A phenylalanine on an exposed strand was the landmark of this site, its ring lying beside the leucines of a neighbouring helix. The target was a DUF6968 domain-containing protein from Acetobacteraceae, possibly just one domain of it, and the binder was a 68-residue minibinder. All structures and binding outcomes here were computed, and none was measured.

Target: MIATRVYEVDGRPELRVAIEQPIMEENGNWFCGYEIQGPKTSIKGSFGGADALQALILAIYAIRLKLELSDEYLEGRLSLDGAKDHLDLPDPALHPHHPANVEHFRRHAPEA

Starting binder: SPVSAREALEIAKEFLRENPGAIVLVERDEDGNVYLYLVDPDGRFSEIPVDVDDPDAEQTLSRILRLR

The two are predicted to dock like this:
Amino acid sequence: MIATRVYEVDGRPELRVAIEQPIMEENGNWFCGYEIQGPKTSIKGSFGGADALQALILAIYAIRLKLELSDEYLEGRLSLDGAKDHLDLPDPALHPHHPANVEHFRRHAPEA
Amino acid sequence: SPVSAREALEIAKEFLRENPGAIVLVERDEDGNVYLYLVDPDGRFSEIPVDVDDPDAEQTLSRILRLR
Repeated sequence: MIATRVYEVDGRPELRVAIEQPIMEENGNWFCGYEIQGPKTSIKGSFGGADALQALILAIYAIRLKLELSDEYLEGRLSLDGAKDHLDLPDPALHPHHPANVEHFRRHAPEA
Repeated sequence: SPVSAREALEIAKEFLRENPGAIVLVERDEDGNVYLYLVDPDGRFSEIPVDVDDPDAEQTLSRILRLR
């Protein structure tokens, strides 16, 4: 594993997030493993990507999404360094657009 | 109920085309189950189980969702 973080649940350090090194499988596809382990959340899995960096970035986005859906978060009990609901993870809404929808933005972008 | 890998790709393509700023993710859980996640820019989210009984599961979801 290459990165870890611990969030507080009701002020106690009880929810651990971990990310593993992305690996390329025999078929050339990349997967980035992760874990979320807390009082009400126990998730392990991996996220796929076309290369190591994509798998990692998408796993980080997905971890944020899974935390936002966790019972600990929805119950208002999750914090980081005492800041309630502070996940300190990148916002998927700021993700660069997939090539399949880039043309949509070009057509609808305001003119300067 | 799970969709085929082909169906998952078509769903992902349609979702990306219809929803500017959306992201699509593929997860494989600890037991090997595969899920397609559709996340719109407003944070709404869908989880679709994918049947990957085919070992080349439509060229591994068209090389992990750069799509074709």

The binder's first strand paired with the target backbone at Ser46 and Gly48, on either side of that phenylalanine, Phe47. Each variant was compared with the parent sequence, meaning the best design up to that point.

## Variant 1: p.Leu65Met

Binder Leu65, in the second helix, made a backbone hydrogen bond to target His98. In the prediction, p.Leu65Met appeared to boost binding, and it entered the parent sequence.

The pose shifted. Met65 packed against target Asn29, Phe31, Gly48 and Gly49, and its backbone bonded to Gln54. Binder Glu58 and Ser62 gained hydrogen bonds to target Asn27 and Asn29, while binder Leu16 and Pro20 lost their contacts. Flexible methionine probably suited the shallow surface left by the glycines.

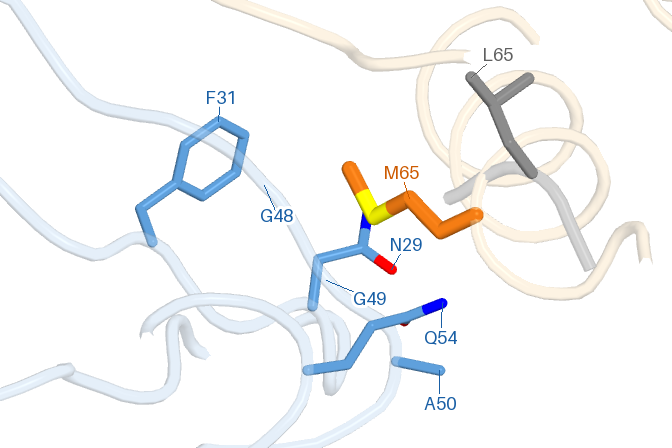
The p.Leu65Met swap near target Asn29, Phe31, Gly48 and Gly49, with the old side chain gray, the new one orange and target residues blue. The close-ups each come from a single predicted structure, whose polar contacts are dashed; some don't hold up in repeat predictions, and the text doesn't count them.

## Variant 2: p.Gly21Ala

Binder Gly21, in a loop, only grazed target His97 and His98. The swap was expected to leave the complex about as strong, and was not kept. Ala21 rested on target Asn101, but a methyl group at this margin probably buried too little to matter.

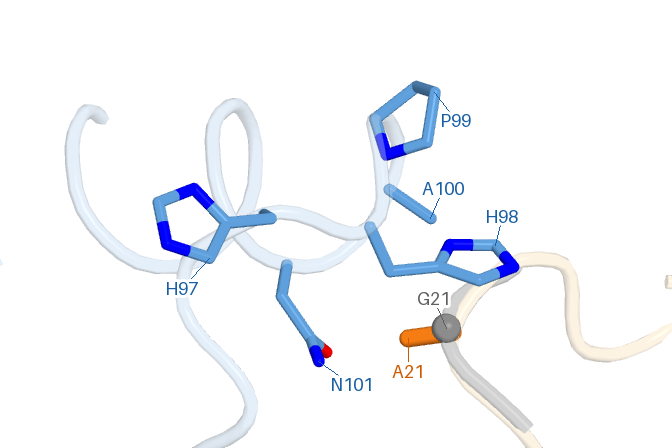
The p.Gly21Ala swap near target His97, His98 and Asn101.

## Variant 3: p.Arg28Trp and p.Asp29Leu

Both positions lay on the binder's first strand. Arg28 formed a salt bridge with target Glu25, packed against Phe31 and bonded to the Ser46 backbone, while Asp29 brushed target Lys44 and Gly45.

The computed outcome was a greatly destabilized complex, and the pair was discarded. No reliable pose emerged. Replacing charged residues with hydrophobic ones may have spoiled a polar patch, but neither swap could be blamed individually.

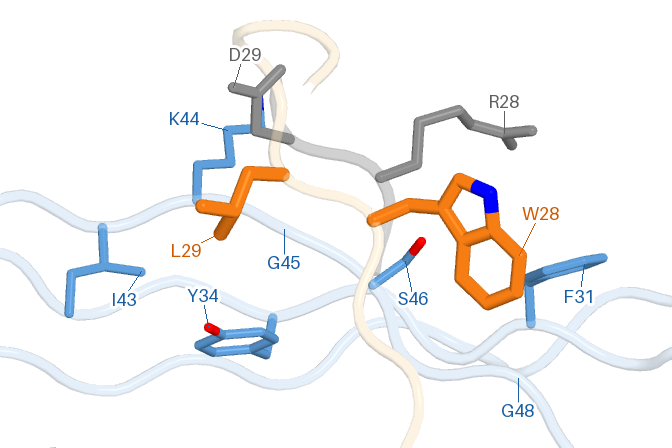
The p.Arg28Trp and p.Asp29Leu swaps near target Phe31, Lys44, Gly45 and Ser46.

## Variant 4: p.Arg68Lys

Arg68, the binder's last residue, made only glancing contact with target Gln54. Putting lysine there was predicted to make little difference, so the parent sequence stood. Lys68 found no lasting partner, and there had apparently been little to lose.

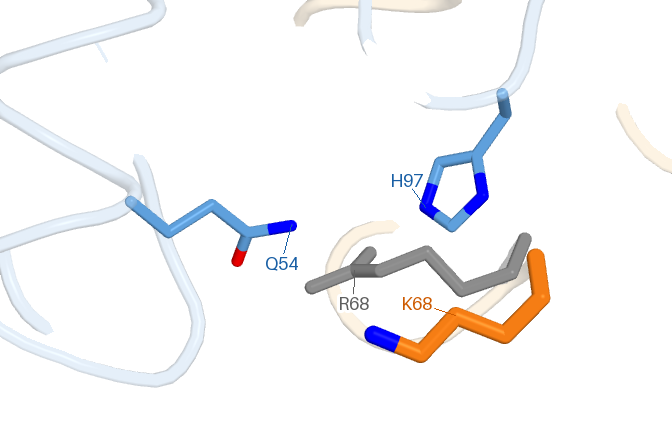
The p.Arg68Lys swap near target Gln54 and His97.

## Variant 5: p.Leu25Met and p.Tyr37Trp

Binder Leu25, on the first strand, lay against target Phe47 and Leu58. Binder Tyr37, on the second, touched Phe47 and hydrogen-bonded to target Lys66. With both swaps, the binder was modelled to bind more readily, and both were carried forward.

Met25 kept leucine's partners. Trp37 gave up the hydrogen bond but packed against target Phe47, Leu65 and Lys66, while binder Glu27 stopped packing on target Tyr34. The broader ring plausibly covered more hydrophobic surface, although neither swap was tested alone.

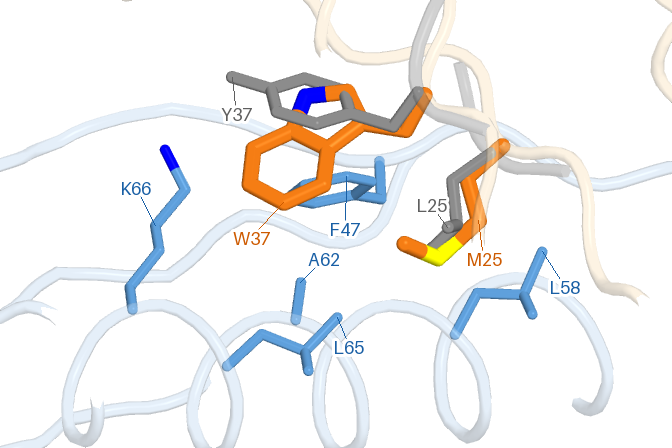
The p.Leu25Met and p.Tyr37Trp swaps near target Phe47, Leu58, Leu65 and Lys66.

## Variant 6: p.Glu58Gln

Binder Glu58, in the second helix, hydrogen-bonded to target Asn27. The swap appeared neutral in the prediction and was not adopted. Gln58 preserved that bond and added a backbone-mediated one to target Asn29, suggesting that this contact did not require a charge.

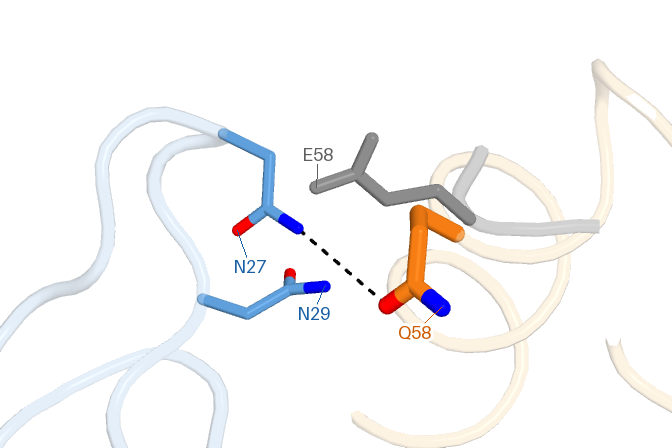
The p.Glu58Gln swap near target Asn27 and Asn29.

## Variant 7: p.Val26Asp

Binder Val26, on the first strand, paired backbone to backbone with target Gly48. Aspartate was expected to weaken the complex severely, and valine stayed.

The backbone bond survived, but binder Glu58 now sat near the like charge of target Glu25. Aspartate also favors strands much less than valine does and is costly to bury, so it may have unsettled the binder itself.

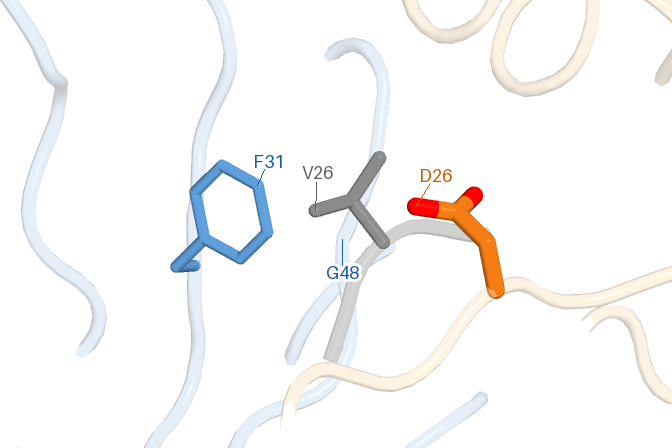
The p.Val26Asp swap near target Phe31 and Gly48.

## Variant 8: p.Arg63Glu

Binder Arg63, in the second helix, had no consistent contact with the target. The computed outcome left the complex essentially unchanged, and the swap was set aside. Glu63 made no lasting contact either, which probably explained why reversing the charge was tolerated.

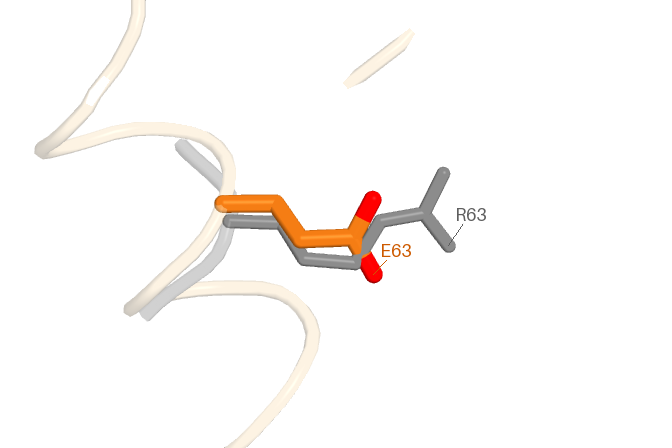
The p.Arg63Glu swap, with no target residue near enough to draw.

## Variant 9: p.Met25Lys

Binder Met25 packed against target Phe47 and Leu58. Introducing lysine was predicted to make binding far weaker, so methionine remained.

The model settled on no trustworthy pose. Leucine and methionine had both fitted here, so the likely problem was charge: lysine would have to shed water to enter a hydrophobic patch.

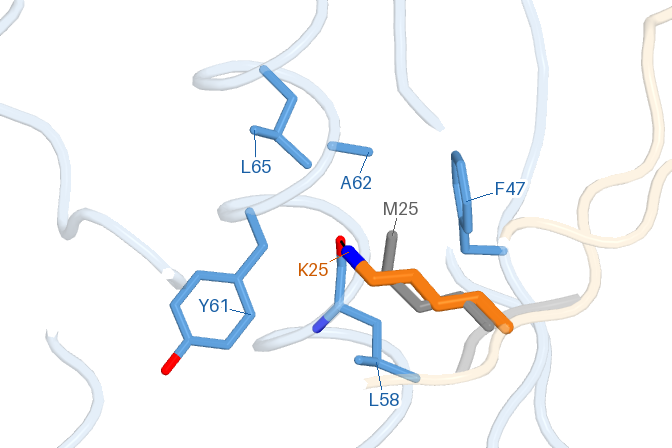
The p.Met25Lys swap near target Phe47, Leu58, Tyr61 and Leu65.

## Variant 10: p.Val26Glu

Binder Val26 again started from its backbone pairing with target Gly48. With glutamate, the binder was modelled to bind far less readily, and the swap was dropped.

The pairing persisted in a shifted pose, where binder Gly21, Trp37 and Glu47 gained contacts with target His97, Ala62 and Lys66, respectively. Those gains did not explain the result. As with aspartate, a charge probably suited this strand position poorly.

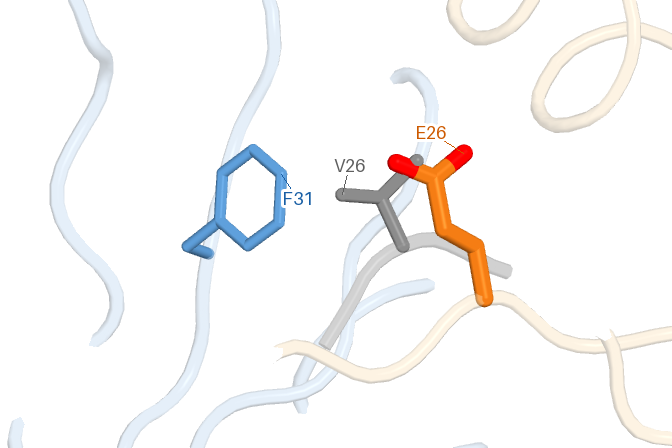
The p.Val26Glu swap near target Phe31.

## Variant 11: p.Arg28Thr

Binder Arg28 reached target Glu25 and Phe31 with its side chain and Ser46 with its backbone. In the prediction, threonine appeared to compromise binding, and it was not kept.

Thr28 retained only the backbone bond. The pose moved, and new contacts from binder Pro20, Gly21 and Trp37 did not compensate. Arginine seemed to do a double job, packing with its long stem and pairing with its charged tip, which neither threonine nor tryptophan could reproduce.

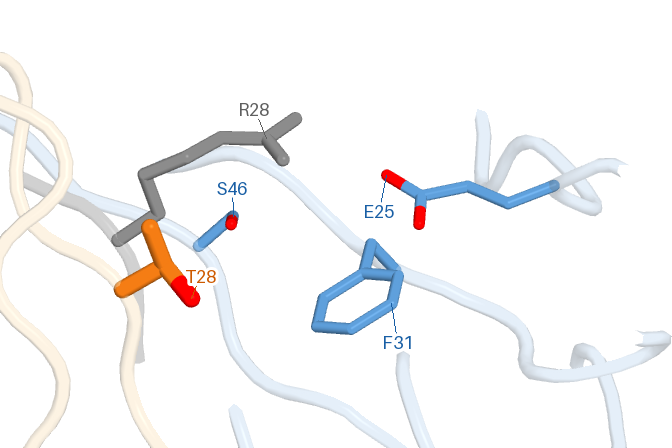
The p.Arg28Thr swap near target Glu25, Phe31 and Ser46.

## Variant 12: p.Val26Ala

Binder Val26 met the target through its backbone bond to Gly48. Alanine was expected to weaken the complex, though less than the acids had, and valine was retained.

Ala26 kept the bond, so the contacts offered no explanation. Taken together, the swaps here suggested that branched, hydrophobic valine supported the strand, with a further penalty for charge.

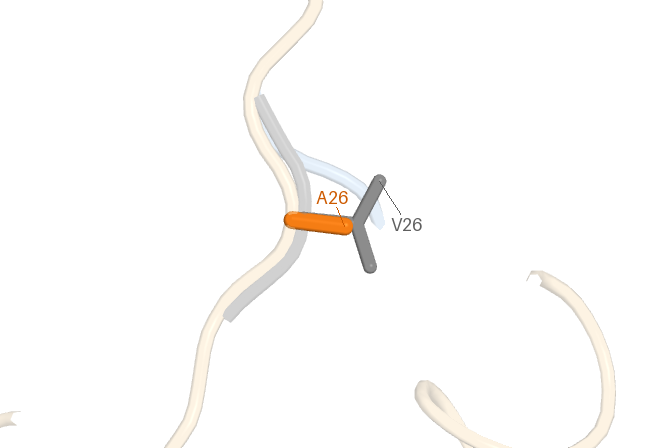
The p.Val26Ala swap, with no target residue near enough to draw.

## Variant 13: p.Asp42Tyr

Binder Asp42, in the loop after the second strand, just skimmed target Ala93. The computed outcome was a more stable complex, and the swap joined the parent sequence.

Tyr42 packed against target His95. An aromatic ring probably offered the histidine a broad surface that the short aspartate could not.

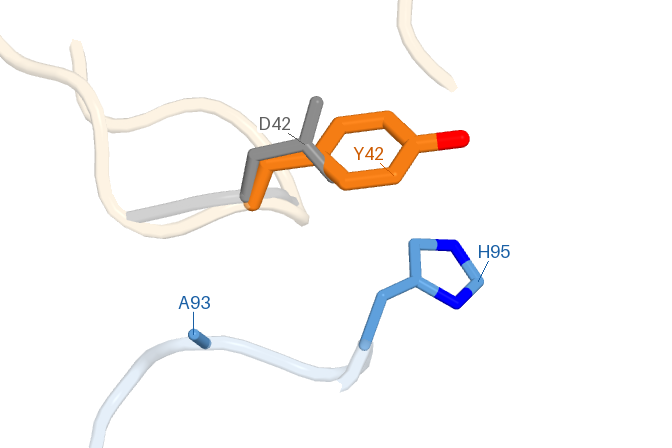
The p.Asp42Tyr swap near target Ala93 and His95, with the old binder laid onto the new pose.

## Variant 14: p.Pro41Ala and p.Ser46Glu

Binder Pro41, in that same loop, packed against target Leu94 and made backbone bonds with Leu94 and His95. Binder Ser46, on the third strand, had no regular partner. Adding both swaps was predicted to make binding weaker, and neither was kept.

Ala41 merely brushed target Ala93 and Asn101, and Glu46 stayed unengaged. The lost loop contacts were a plausible cause, but this variant could not separate the swaps.

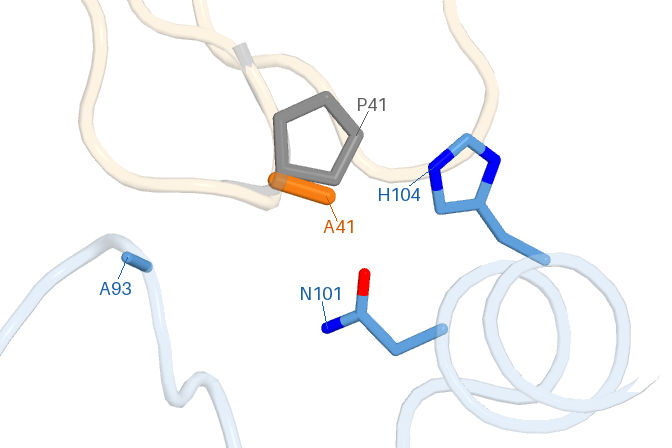
The p.Pro41Ala swap near target Ala93, Asn101 and His104, with the old binder laid onto the new pose.

## Variant 15: p.Pro41Ala and p.Val52Thr

Binder Pro41 held target Leu94 and His95, whereas binder Val52, in a later loop, made no persistent contact. This variant was modelled to bind less readily, leaving the parent sequence in place.

Ala41 traded proline's contacts for packing on target His98, and binder Ile23 lost target Pro92. Thr52 found no partner. Suspicion again fell on position 41, though the second swap clouded the reading.

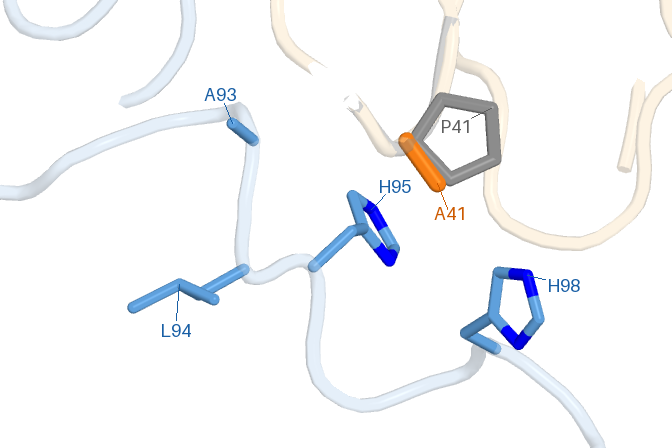
The p.Pro41Ala swap near target Leu94, His95 and His98.

## Variant 16: p.Ser46Phe

Binder Ser46 had no sustained contact with the target. In the prediction, phenylalanine appeared to compromise binding, and serine stayed. Phe46 formed no steady contact either, so the contacts left this result unexplained.

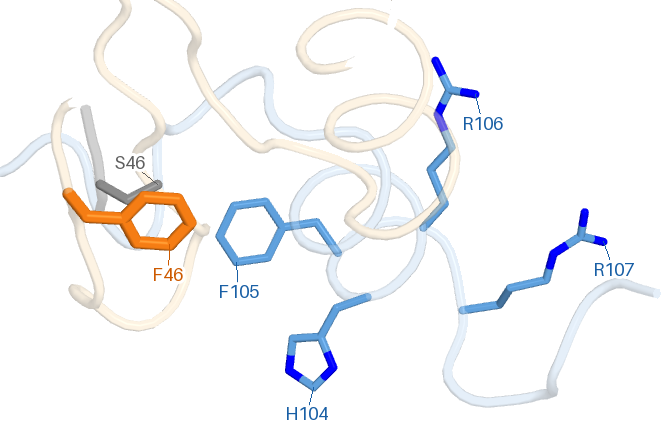
The p.Ser46Phe swap near target His104, Phe105, Arg106 and Arg107.

## Variant 17: p.Pro41Ala

Here binder Pro41, the partner of target Leu94 and His95, was swapped alone. The change was expected to weaken the complex and was not adopted.

Ala41 only grazed target Ala93, and the pose shifted, bringing binder Ile23 onto target His95. Losing proline was therefore enough to lower predicted binding. Its rigid ring probably both packed against Leu94 and shaped the loop for backbone bonding.

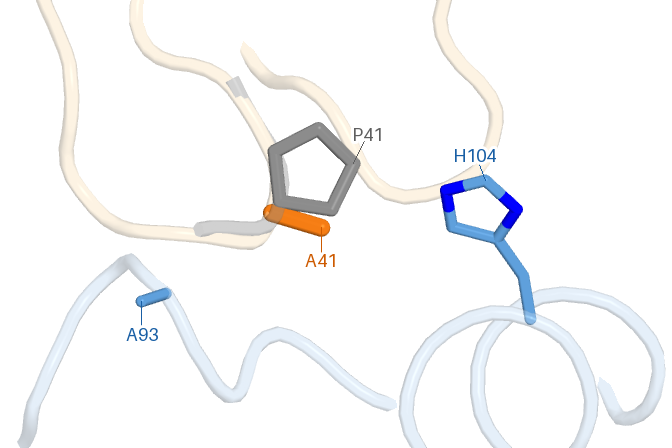
The p.Pro41Ala swap near target Ala93 and His104, with the old binder laid onto the new pose.

## Variant 18: p.Arg66Phe

Binder Arg66, in the second helix, packed against target Ala50. The computed outcome was a less stable complex, so arginine remained.

Phe66 also packed against Ala50, and the contacts did not account for the loss. A flexible, charged side chain may simply have suited this spot better than a rigid ring.

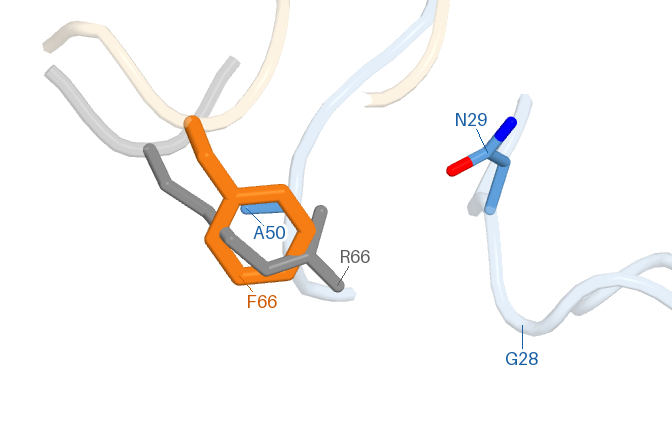
The p.Arg66Phe swap near target Gly28, Asn29 and Ala50.

## The resulting design

The best design was variant 13, carrying p.Leu25Met, p.Tyr37Trp, p.Asp42Tyr and p.Leu65Met. Its predicted binding was far better than the starting binder's, and its interface was modelled with confidence.

Final binder: SPVSAREALEIAKEFLRENPGAIVMVERDEDGNVYLWLVDPYGRFSEIPVDVDDPDAEQTLSRIMRLR

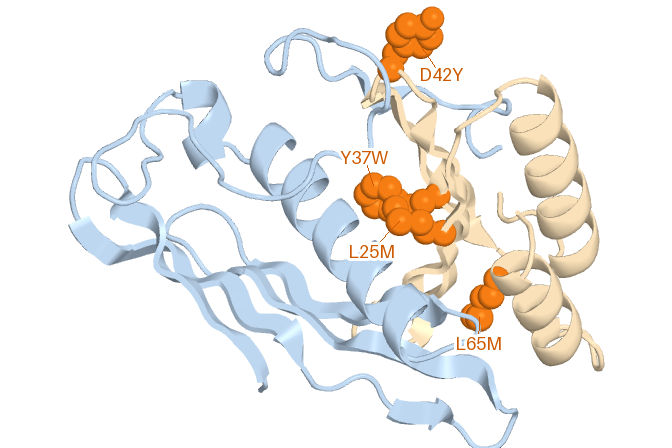
The whole final complex, with the target pale blue, the binder pale orange and side chains that differ from the start as orange spheres.

## What the target wanted

The predictions favored a hydrophobic center over target Phe47, Leu58 and Leu65. Binder Met25 and Trp37, which arrived together, supplied it, flanked by Ile23, Val39 and Phe45. Alongside ran the paired strand, where binder position 26 favored valine and position 28 favored a long, positive arginine reaching target Glu25 and Phe31. Binder Glu27 added polar links to target Tyr34 and Lys66.

On one flank, the predictions favored flexible methionine at binder position 65, over target Gly48 and Gly49, with a hydrogen-bonding glutamate or glutamine at 58. On the other, they favored rigid Pro41 and aromatic Tyr42 against target Leu94 and His95.

They argued against lysine at binder position 25, acids or alanine at 26, giving up Arg28 or Pro41, and phenylalanine at 46 or 66. The swaps tried at the peripheral positions 21, 63 and 68 made little predicted difference.